Biochemist: An arginine stands out in this site, on a loop just past an alanine-rich helix. The target is a heavy metal transporter from Actinomycetes, possibly a single domain of it, and the binder is an antibody Fv.

The target sequence is MHTSEFVVQRMSCGGCETSVREAVSQLPGVTDVQVSAQSGRLVVTGQQPVDDAAVLAAVDAAGYRASSV

The starting Fv is VH: QVQLQESGPGLVKPSETLSLTCTVSGGSIRSELWSWIRQPPGKGLEWIGYILAGVTPNYNPSLRSRVTISVDTSKNQFSLKLSSVTAADTAVYYCARVFVSESTTSSPFDIWGQGTMVTVSS VL: DIQMTQSPSSLSASVGDRVTITCQASQDIDEGLNWYQQKPGKAPKLLIYDADTLQTGVPSRFSGSGSGTDFTFTISSLQPEDIATYYCQQSHGGKTTFGLGTKVDIK

Co-folded model of the target and the binder:
Amino acid sequence: MHTSEFVVQRMSCGGCETSVREAVSQLPGVTDVQVSAQSGRLVVTGQQPVDDAAVLAAVDAAGYRASSV
Amino acid sequence: QVQLQESGPGLVKPSETLSLTCTVSGGSIRSELWSWIRQPPGKGLEWIGYILAGVTPNYNPSLRSRVTISVDTSKNQFSLKLSSVTAADTAVYYCARVFVSESTTSSPFDIWGQGTMVTVSS
Amino acid sequence: DIQMTQSPSSLSASVGDRVTITCQASQDIDEGLNWYQQKPGKAPKLLIYDADTLQTGVPSRFSGSGSGTDFTFTISSLQPEDIATYYCQQSHGGKTTFGLGTKVDIK
């Protein structure tokens, strides 16, 4: 079990959380996604270390921007 | 280094399905965000959609009912299907890479294919 | 859905002139606006991203500015090779919209 943490910029609504969660949850190897619009925190869990580039791309596709912590 | 090449039929009959493929070379299709964009002759650019391998595509609402974008990671390709075409779908079709970075605040297209003309005609 | 109003639709200028093109977004997009150059028969080329960041290899006579809803693209000294159509593009909210383009010619 491996976790990776990101900060998502300008995420201010519940629909934002849902879009980010849906996109990131579909990434290969991801087993859990925790996201908060209030803090901008995104935590991604998988059986192997998650590809950070894929997470950034998924968040971008949802309309937001992420950076690694 | 990364290069994109569109391929597919240049002529499609009305009501049929337009089908194009973008081949990615010099890099992996995984973990990158890809897109299709089109340009009718003498007109501006229209975004069709985004695709990330394994993730449900994001489509332009005006085309969503007719468009499917998919990825084949084993061939390092992504594809466009546009159903029920009319003369209005005549355009140059481009595939492109989205530049994704921790430092960007937008989603620019930094790498483009050369484009392929598709004509919808009887 | 965010609309982009790009102006002018076309312009003619002399070599060495300062050229200014504007884009206005229908809602606040922060600095999330990009500029492209497209020469006849070619794919668009990214010149500027995030309103004011010059893409690698792009000549310094090209520049951009703005935030929020109003954005400006400038060619400080127009050159013959700058004959092209220029497009702005935004991607706020996971959807992309382009301006209608500005055709730049030399008189």

Structural biologist: That is Arg65, and Asp60 lies on the helix. Numbering is sequential along each chain. H: and L: mark the antibody's heavy and light chains, and unprefixed residues are the target's. All structures and binding outcomes here are computed, not measured.

Biochemist: What does H:E102D do, in CDR-H3?

Structural biologist: The mutant ranks lower than the start. H:Glu102 packs against Leu56 and Ser67 and hydrogen-bonds to the side chain and backbone of Ser68. Aspartate, one methylene shorter, keeps only the Ser67 contact, so it seems to fall short in this setting.

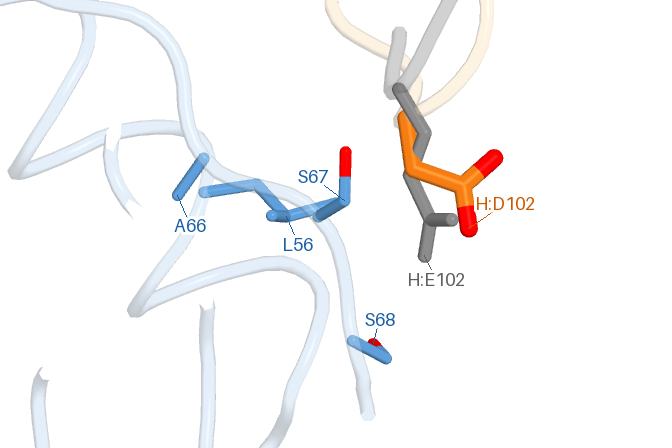
H:E102D near Leu56, Ser67 and Ser68, with the old side chain gray, the new one orange and target residues blue. Dashes in these pictures mark polar contacts in a single prediction; the description keeps to bonds found in a majority of the models.

Biochemist: And H:L33F, in CDR-H1?

Structural biologist: Predicted affinity falls sharply. H:Leu33 rests on Asp60 and Ala61 in the helix, whereas the phenylalanine mutant cannot be placed reliably. A rigid ring may be too bulky there.

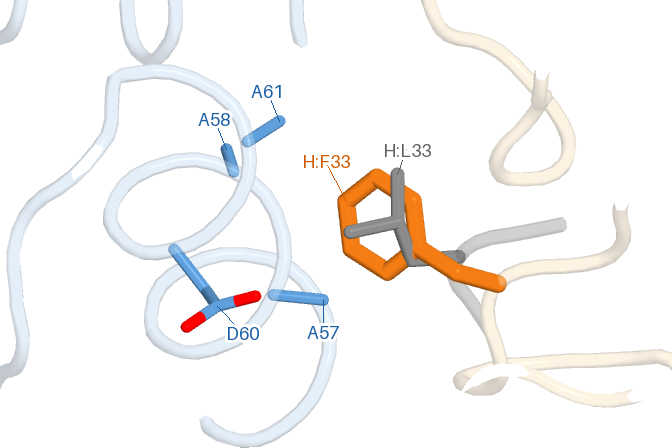
H:L33F beside Ala57, Asp60 and Ala61.

Biochemist: How does H:S107N fare?

Structural biologist: It is expected to hurt. H:Ser107 in CDR-H3 hydrogen-bonds to both Asp60 and Arg65, while asparagine only grazes Asp60. The H:Thr104 backbone picks up Arg65, but a small hydroxyl apparently suits this charged pair better than an amide.

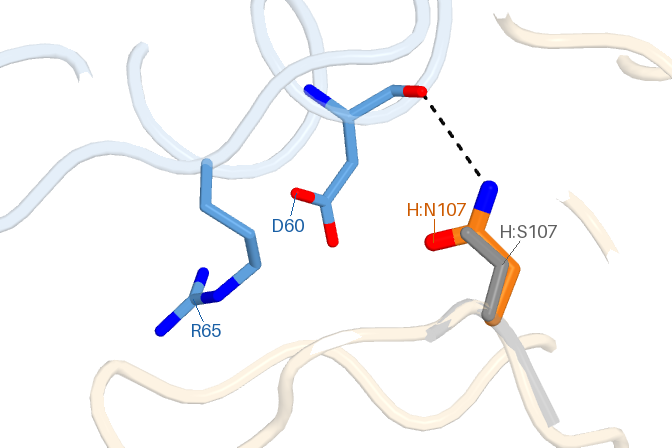
H:S107N with Asp60 and Arg65.

Biochemist: What about H:E102D together with L:G32D and L:H92Y?

Structural biologist: That mutant scores above the start and becomes the current lead. Neither light-chain position had a stable contact before. Now L:Asp32 forms salt bridges with Arg10 and Arg65, L:Tyr92 lies against Arg10, and the L:Ser91 backbone bonds to Arg65 as the H:Ser106 backbone lets go. This time H:Asp102 keeps both Ser68 bonds. Since H:E102D ranks lower alone, the light-chain pair probably supplies the gain, though I cannot separate their shares.

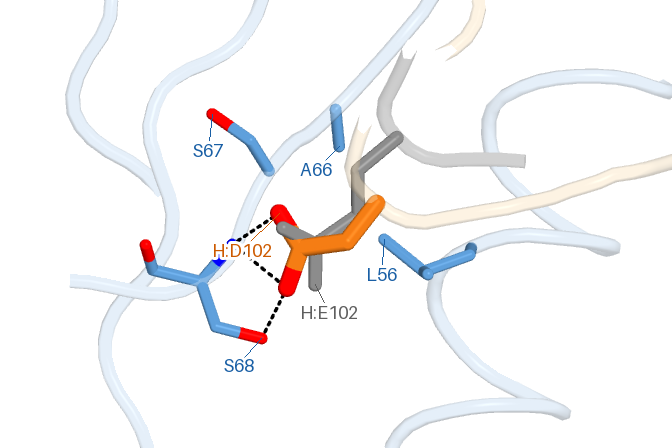
H:E102D near Leu56, Ser67 and Ser68.

Biochemist: What happens with H:L52I, in CDR-H2?

Structural biologist: It is predicted to be neutral, so leucine stays. H:Leu52 covers Ala57 and Ala58, and isoleucine covers Ala54 and Ala57, exchanging one small nonpolar surface for another.

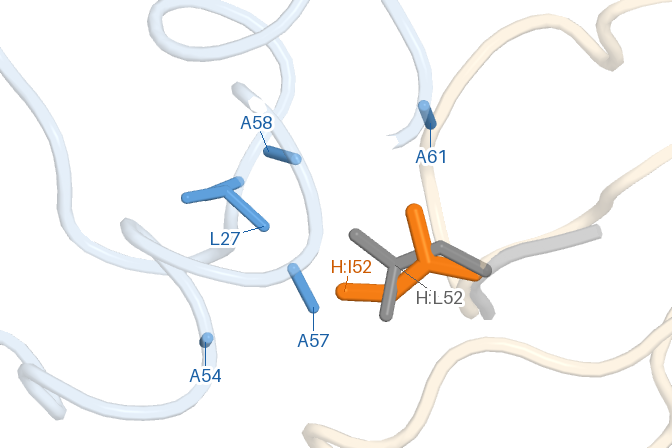
H:L52I among Ala54, Ala57 and Ala58.

Biochemist: And H:L33W?

Structural biologist: It ranks far below the current lead. Leucine's fit against Asp60 and Ala61 gives way to an uncertain binding mode, as with phenylalanine. That again suggests too little room for a ring.

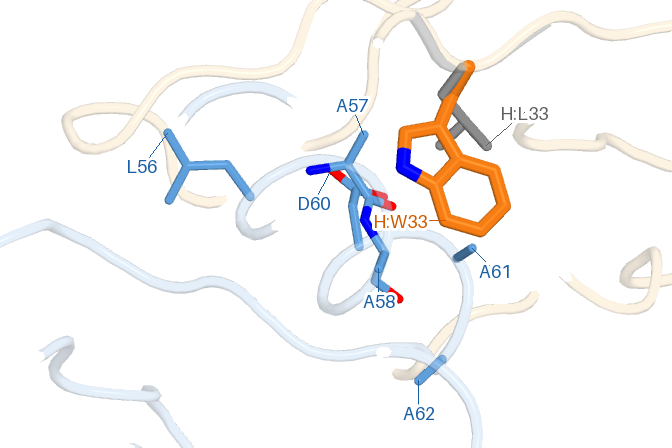
H:L33W laid onto the earlier design's pose, near Ala57, Asp60 and Ala61.

Biochemist: How about H:S31A, H:V100I and H:D102S combined?

Structural biologist: They are predicted to be strongly deleterious. H:Ala31 still touches Ala54 but lacks the hydroxyl that bonded to Asp51, and H:Ser102 loses both bonds to Ser68. H:Ile100 adds Ala57 to valine's contacts with Leu56 and Asp60. The lost hydrogen bonds are a plausible cause, but no mutation is isolated.

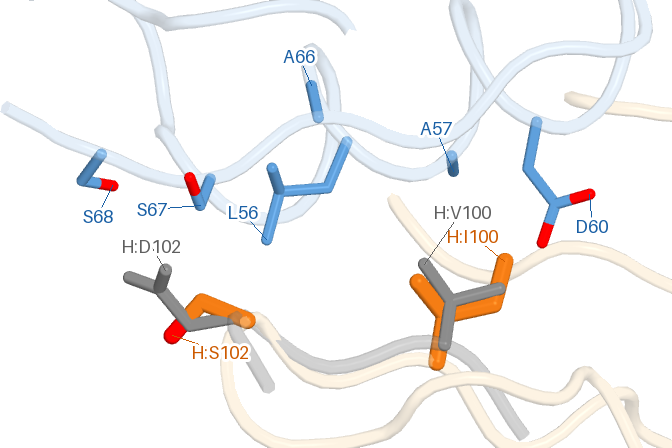
H:D102S and H:V100I with Leu56, Ala57, Asp60 and Ser68.

Biochemist: What does H:S107P give?

Structural biologist: A large fall in predicted affinity. Proline leans on Arg65 but cannot make serine's hydrogen bonds to it or to Asp60, and it may constrain the loop. Both replacements for this serine thus lose the same pair of bonds.

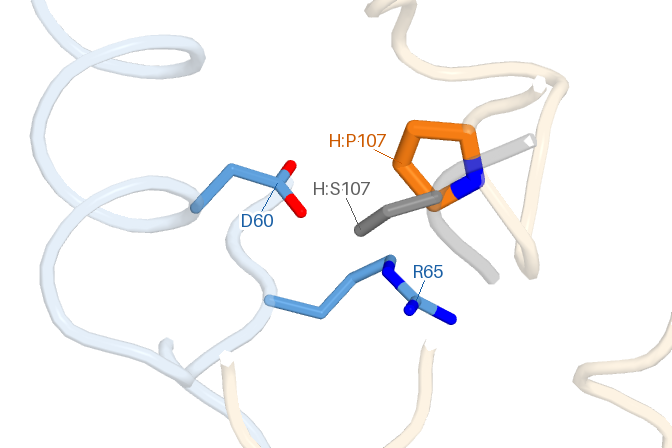
H:S107P with Asp60 and Arg65.

Biochemist: And next door, H:S106V?

Structural biologist: It scores far below the current lead. Serine only brushes Asp60 and Arg65, and valine only Arg65, so direct contacts explain little. H:Asp102 loses its bond to the Ser68 backbone, which hints that the branched side chain reshapes CDR-H3.

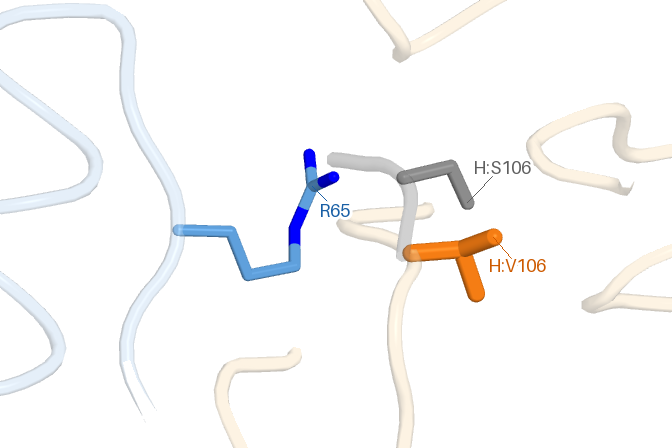
H:S106V beside Arg65.

Biochemist: What about H:Y50L, in CDR-H2?

Structural biologist: Predicted affinity rises, and this mutant becomes the current lead. Tyrosine has no lasting contact with the target, whereas leucine settles against Ala61. The H:Ser106 backbone also regains Arg65, and L:Asp30 packs against Arg10. A compact aliphatic side chain may let the helix seat better.

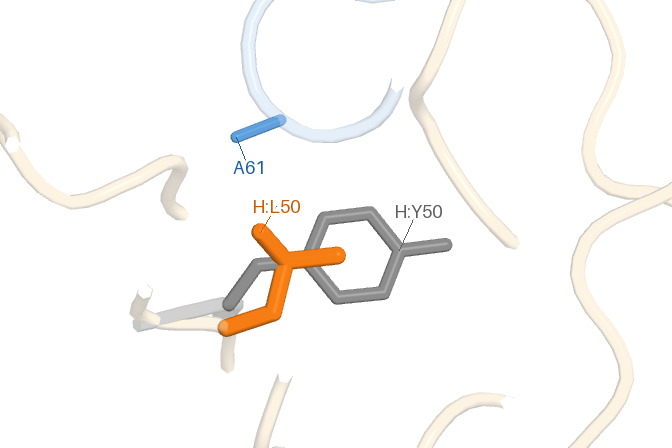
H:Y50L beside Ala61.

Biochemist: Then H:L50M with H:S106A and L:G94R?

Structural biologist: That combination ranks lower. Methionine gives up the Ala61 contact, H:Ala106 loses the backbone bond to Arg65, and L:Ser91 loses a bond to Arg65 too. L:Arg94 merely skims Ser19, Ala62 and Gly63, adding little over glycine. Any of the three could be responsible.

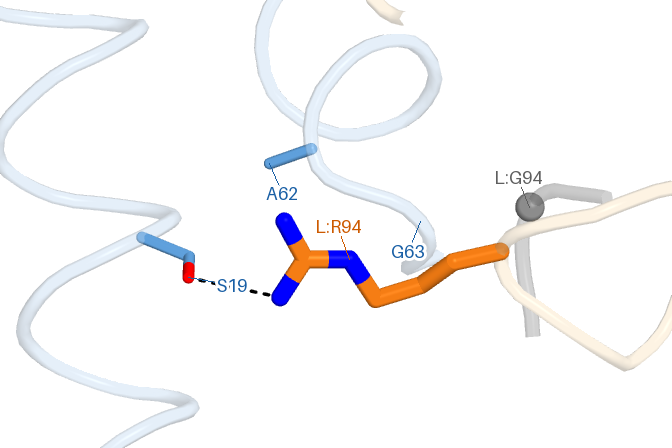
L:G94R near Ser19, Ala62 and Gly63.

Biochemist: How does H:L52I do now that H:Leu50 is present?

Structural biologist: It ranks about level with the current lead and is not kept. Packing again moves from Ala57 and Ala58 to Ala54 and Ala57, so either isomer seems acceptable.

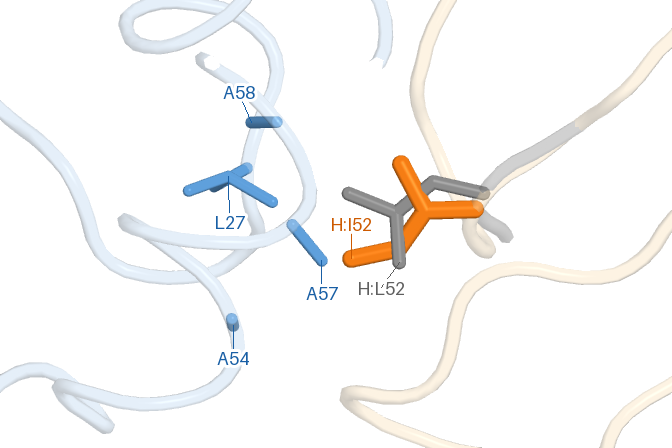
H:L52I with Ala54, Ala57 and Ala58.

Biochemist: And L:S91W, in CDR-L3?

Structural biologist: It is expected to hurt badly. L:Ser91 holds Arg65 through both backbone and side chain. Tryptophan trades those bonds for one to Asp60, and H:Asp102 loses its bond to the Ser68 side chain. The bulky indole probably disturbs the arrangement around Arg65.

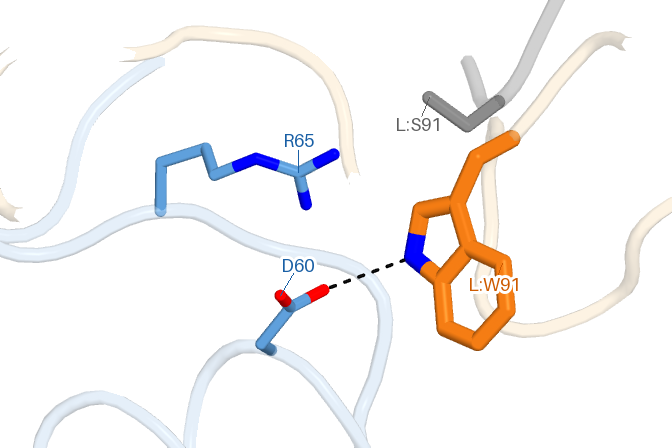
L:S91W with Asp60 and Arg65.

Biochemist: What does L:T96R do, in the same loop?

Structural biologist: It is predicted to be beneficial and joins the current lead. Threonine makes no consistent contact, but arginine reaches Asp60 and forms a salt bridge. Its positive charge also comes near Arg65, which loses its salt bridge with L:Asp32 and switches from the H:Ser106 backbone to that of H:Thr105. Pairing with Asp60 apparently outweighs those costs.

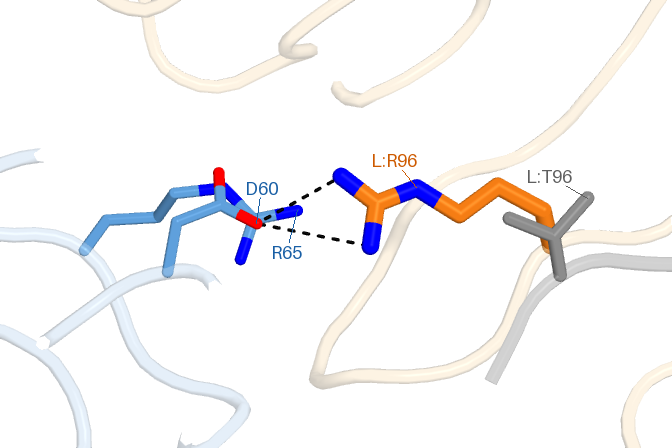
L:T96R with Asp60 and Arg65.

Biochemist: How about H:V55S, in CDR-H2?

Structural biologist: The mutant scores below the current lead. Valine packs against Ala23 and Gln26 on another helix. Serine hydrogen-bonds to Gln26 instead, while H:Thr56 loses a bond to that residue. The likely net effect is less nonpolar packing with no polar gain.

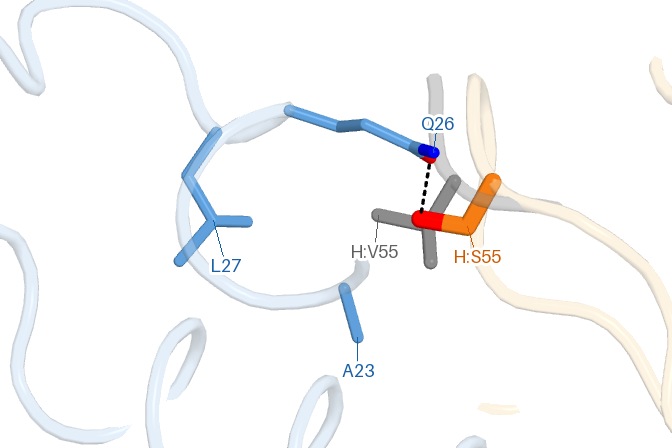
H:V55S near Ala23, Gln26 and Leu27.

Biochemist: And H:L33T?

Structural biologist: Predicted affinity falls. Leucine packs against Asp60, while the shorter threonine just brushes Ala57. Both H:Ser107 and the L:Ser91 backbone lose bonds to Arg65 as well. Taken with the aromatic mutants, this suggests a space that leucine fills about right.

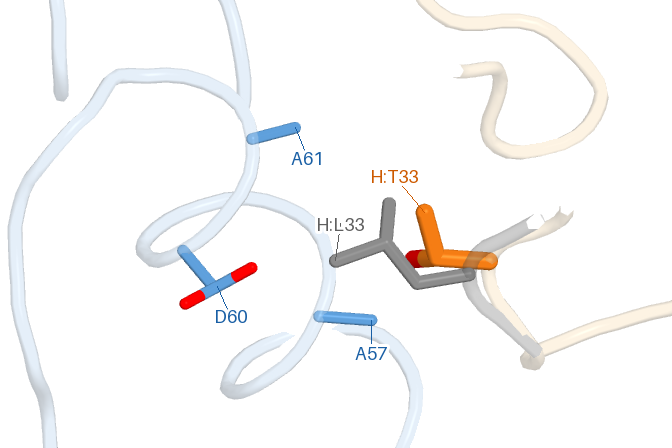
H:L33T beside Ala57, Asp60 and Ala61.

Biochemist: Which design comes out best overall?

Structural biologist: The one carrying H:Y50L, H:E102D, L:G32D, L:H92Y and L:T96R. It ranks far above the start, and its interface is predicted with confidence.

Its sequence is VH: QVQLQESGPGLVKPSETLSLTCTVSGGSIRSELWSWIRQPPGKGLEWIGLILAGVTPNYNPSLRSRVTISVDTSKNQFSLKLSSVTAADTAVYYCARVFVSDSTTSSPFDIWGQGTMVTVSS VL: DIQMTQSPSSLSASVGDRVTITCQASQDIDEDLNWYQQKPGKAPKLLIYDADTLQTGVPSRFSGSGSGTDFTFTISSLQPEDIATYYCQQSYGGKRTFGLGTKVDIK

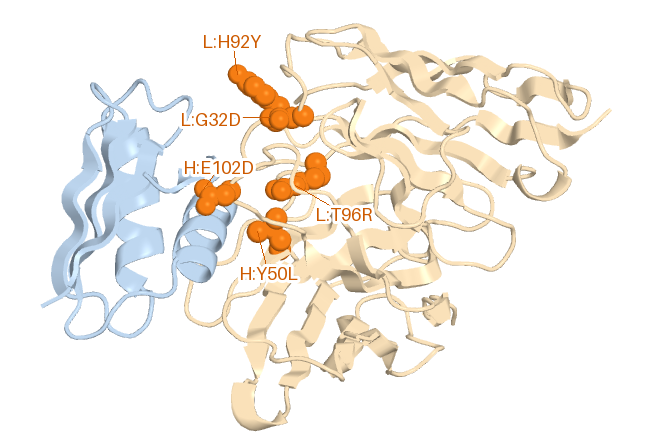
The whole final complex, with the target pale blue, the binder pale orange and side chains that differ from the start as orange spheres.

Biochemist: So what does this target want from a binder?

Structural biologist: The predictions favor medium-sized aliphatic side chains against its helices: leucine at H:33 and H:50, leucine or isoleucine at H:52, and valine at H:55. For the charged residues, they favor arginine at L:96 opposite Asp60, and aspartate at L:32 with tyrosine at L:92 facing Arg10, alongside L:Asp30. Around Arg65 they favor small serines at H:106, H:107 and L:91. At the edges, the best design keeps hydrogen bonds from H:Ser31 to Asp51, H:Thr56 to Gln26, and an acidic H:102 to Ser68, though aspartate there holds on only in the company of the light-chain mutations. The predictions argue against aromatic rings or threonine at H:33, bulkier replacements for the serines around Arg65, and trading the packing at H:55 for a hydroxyl.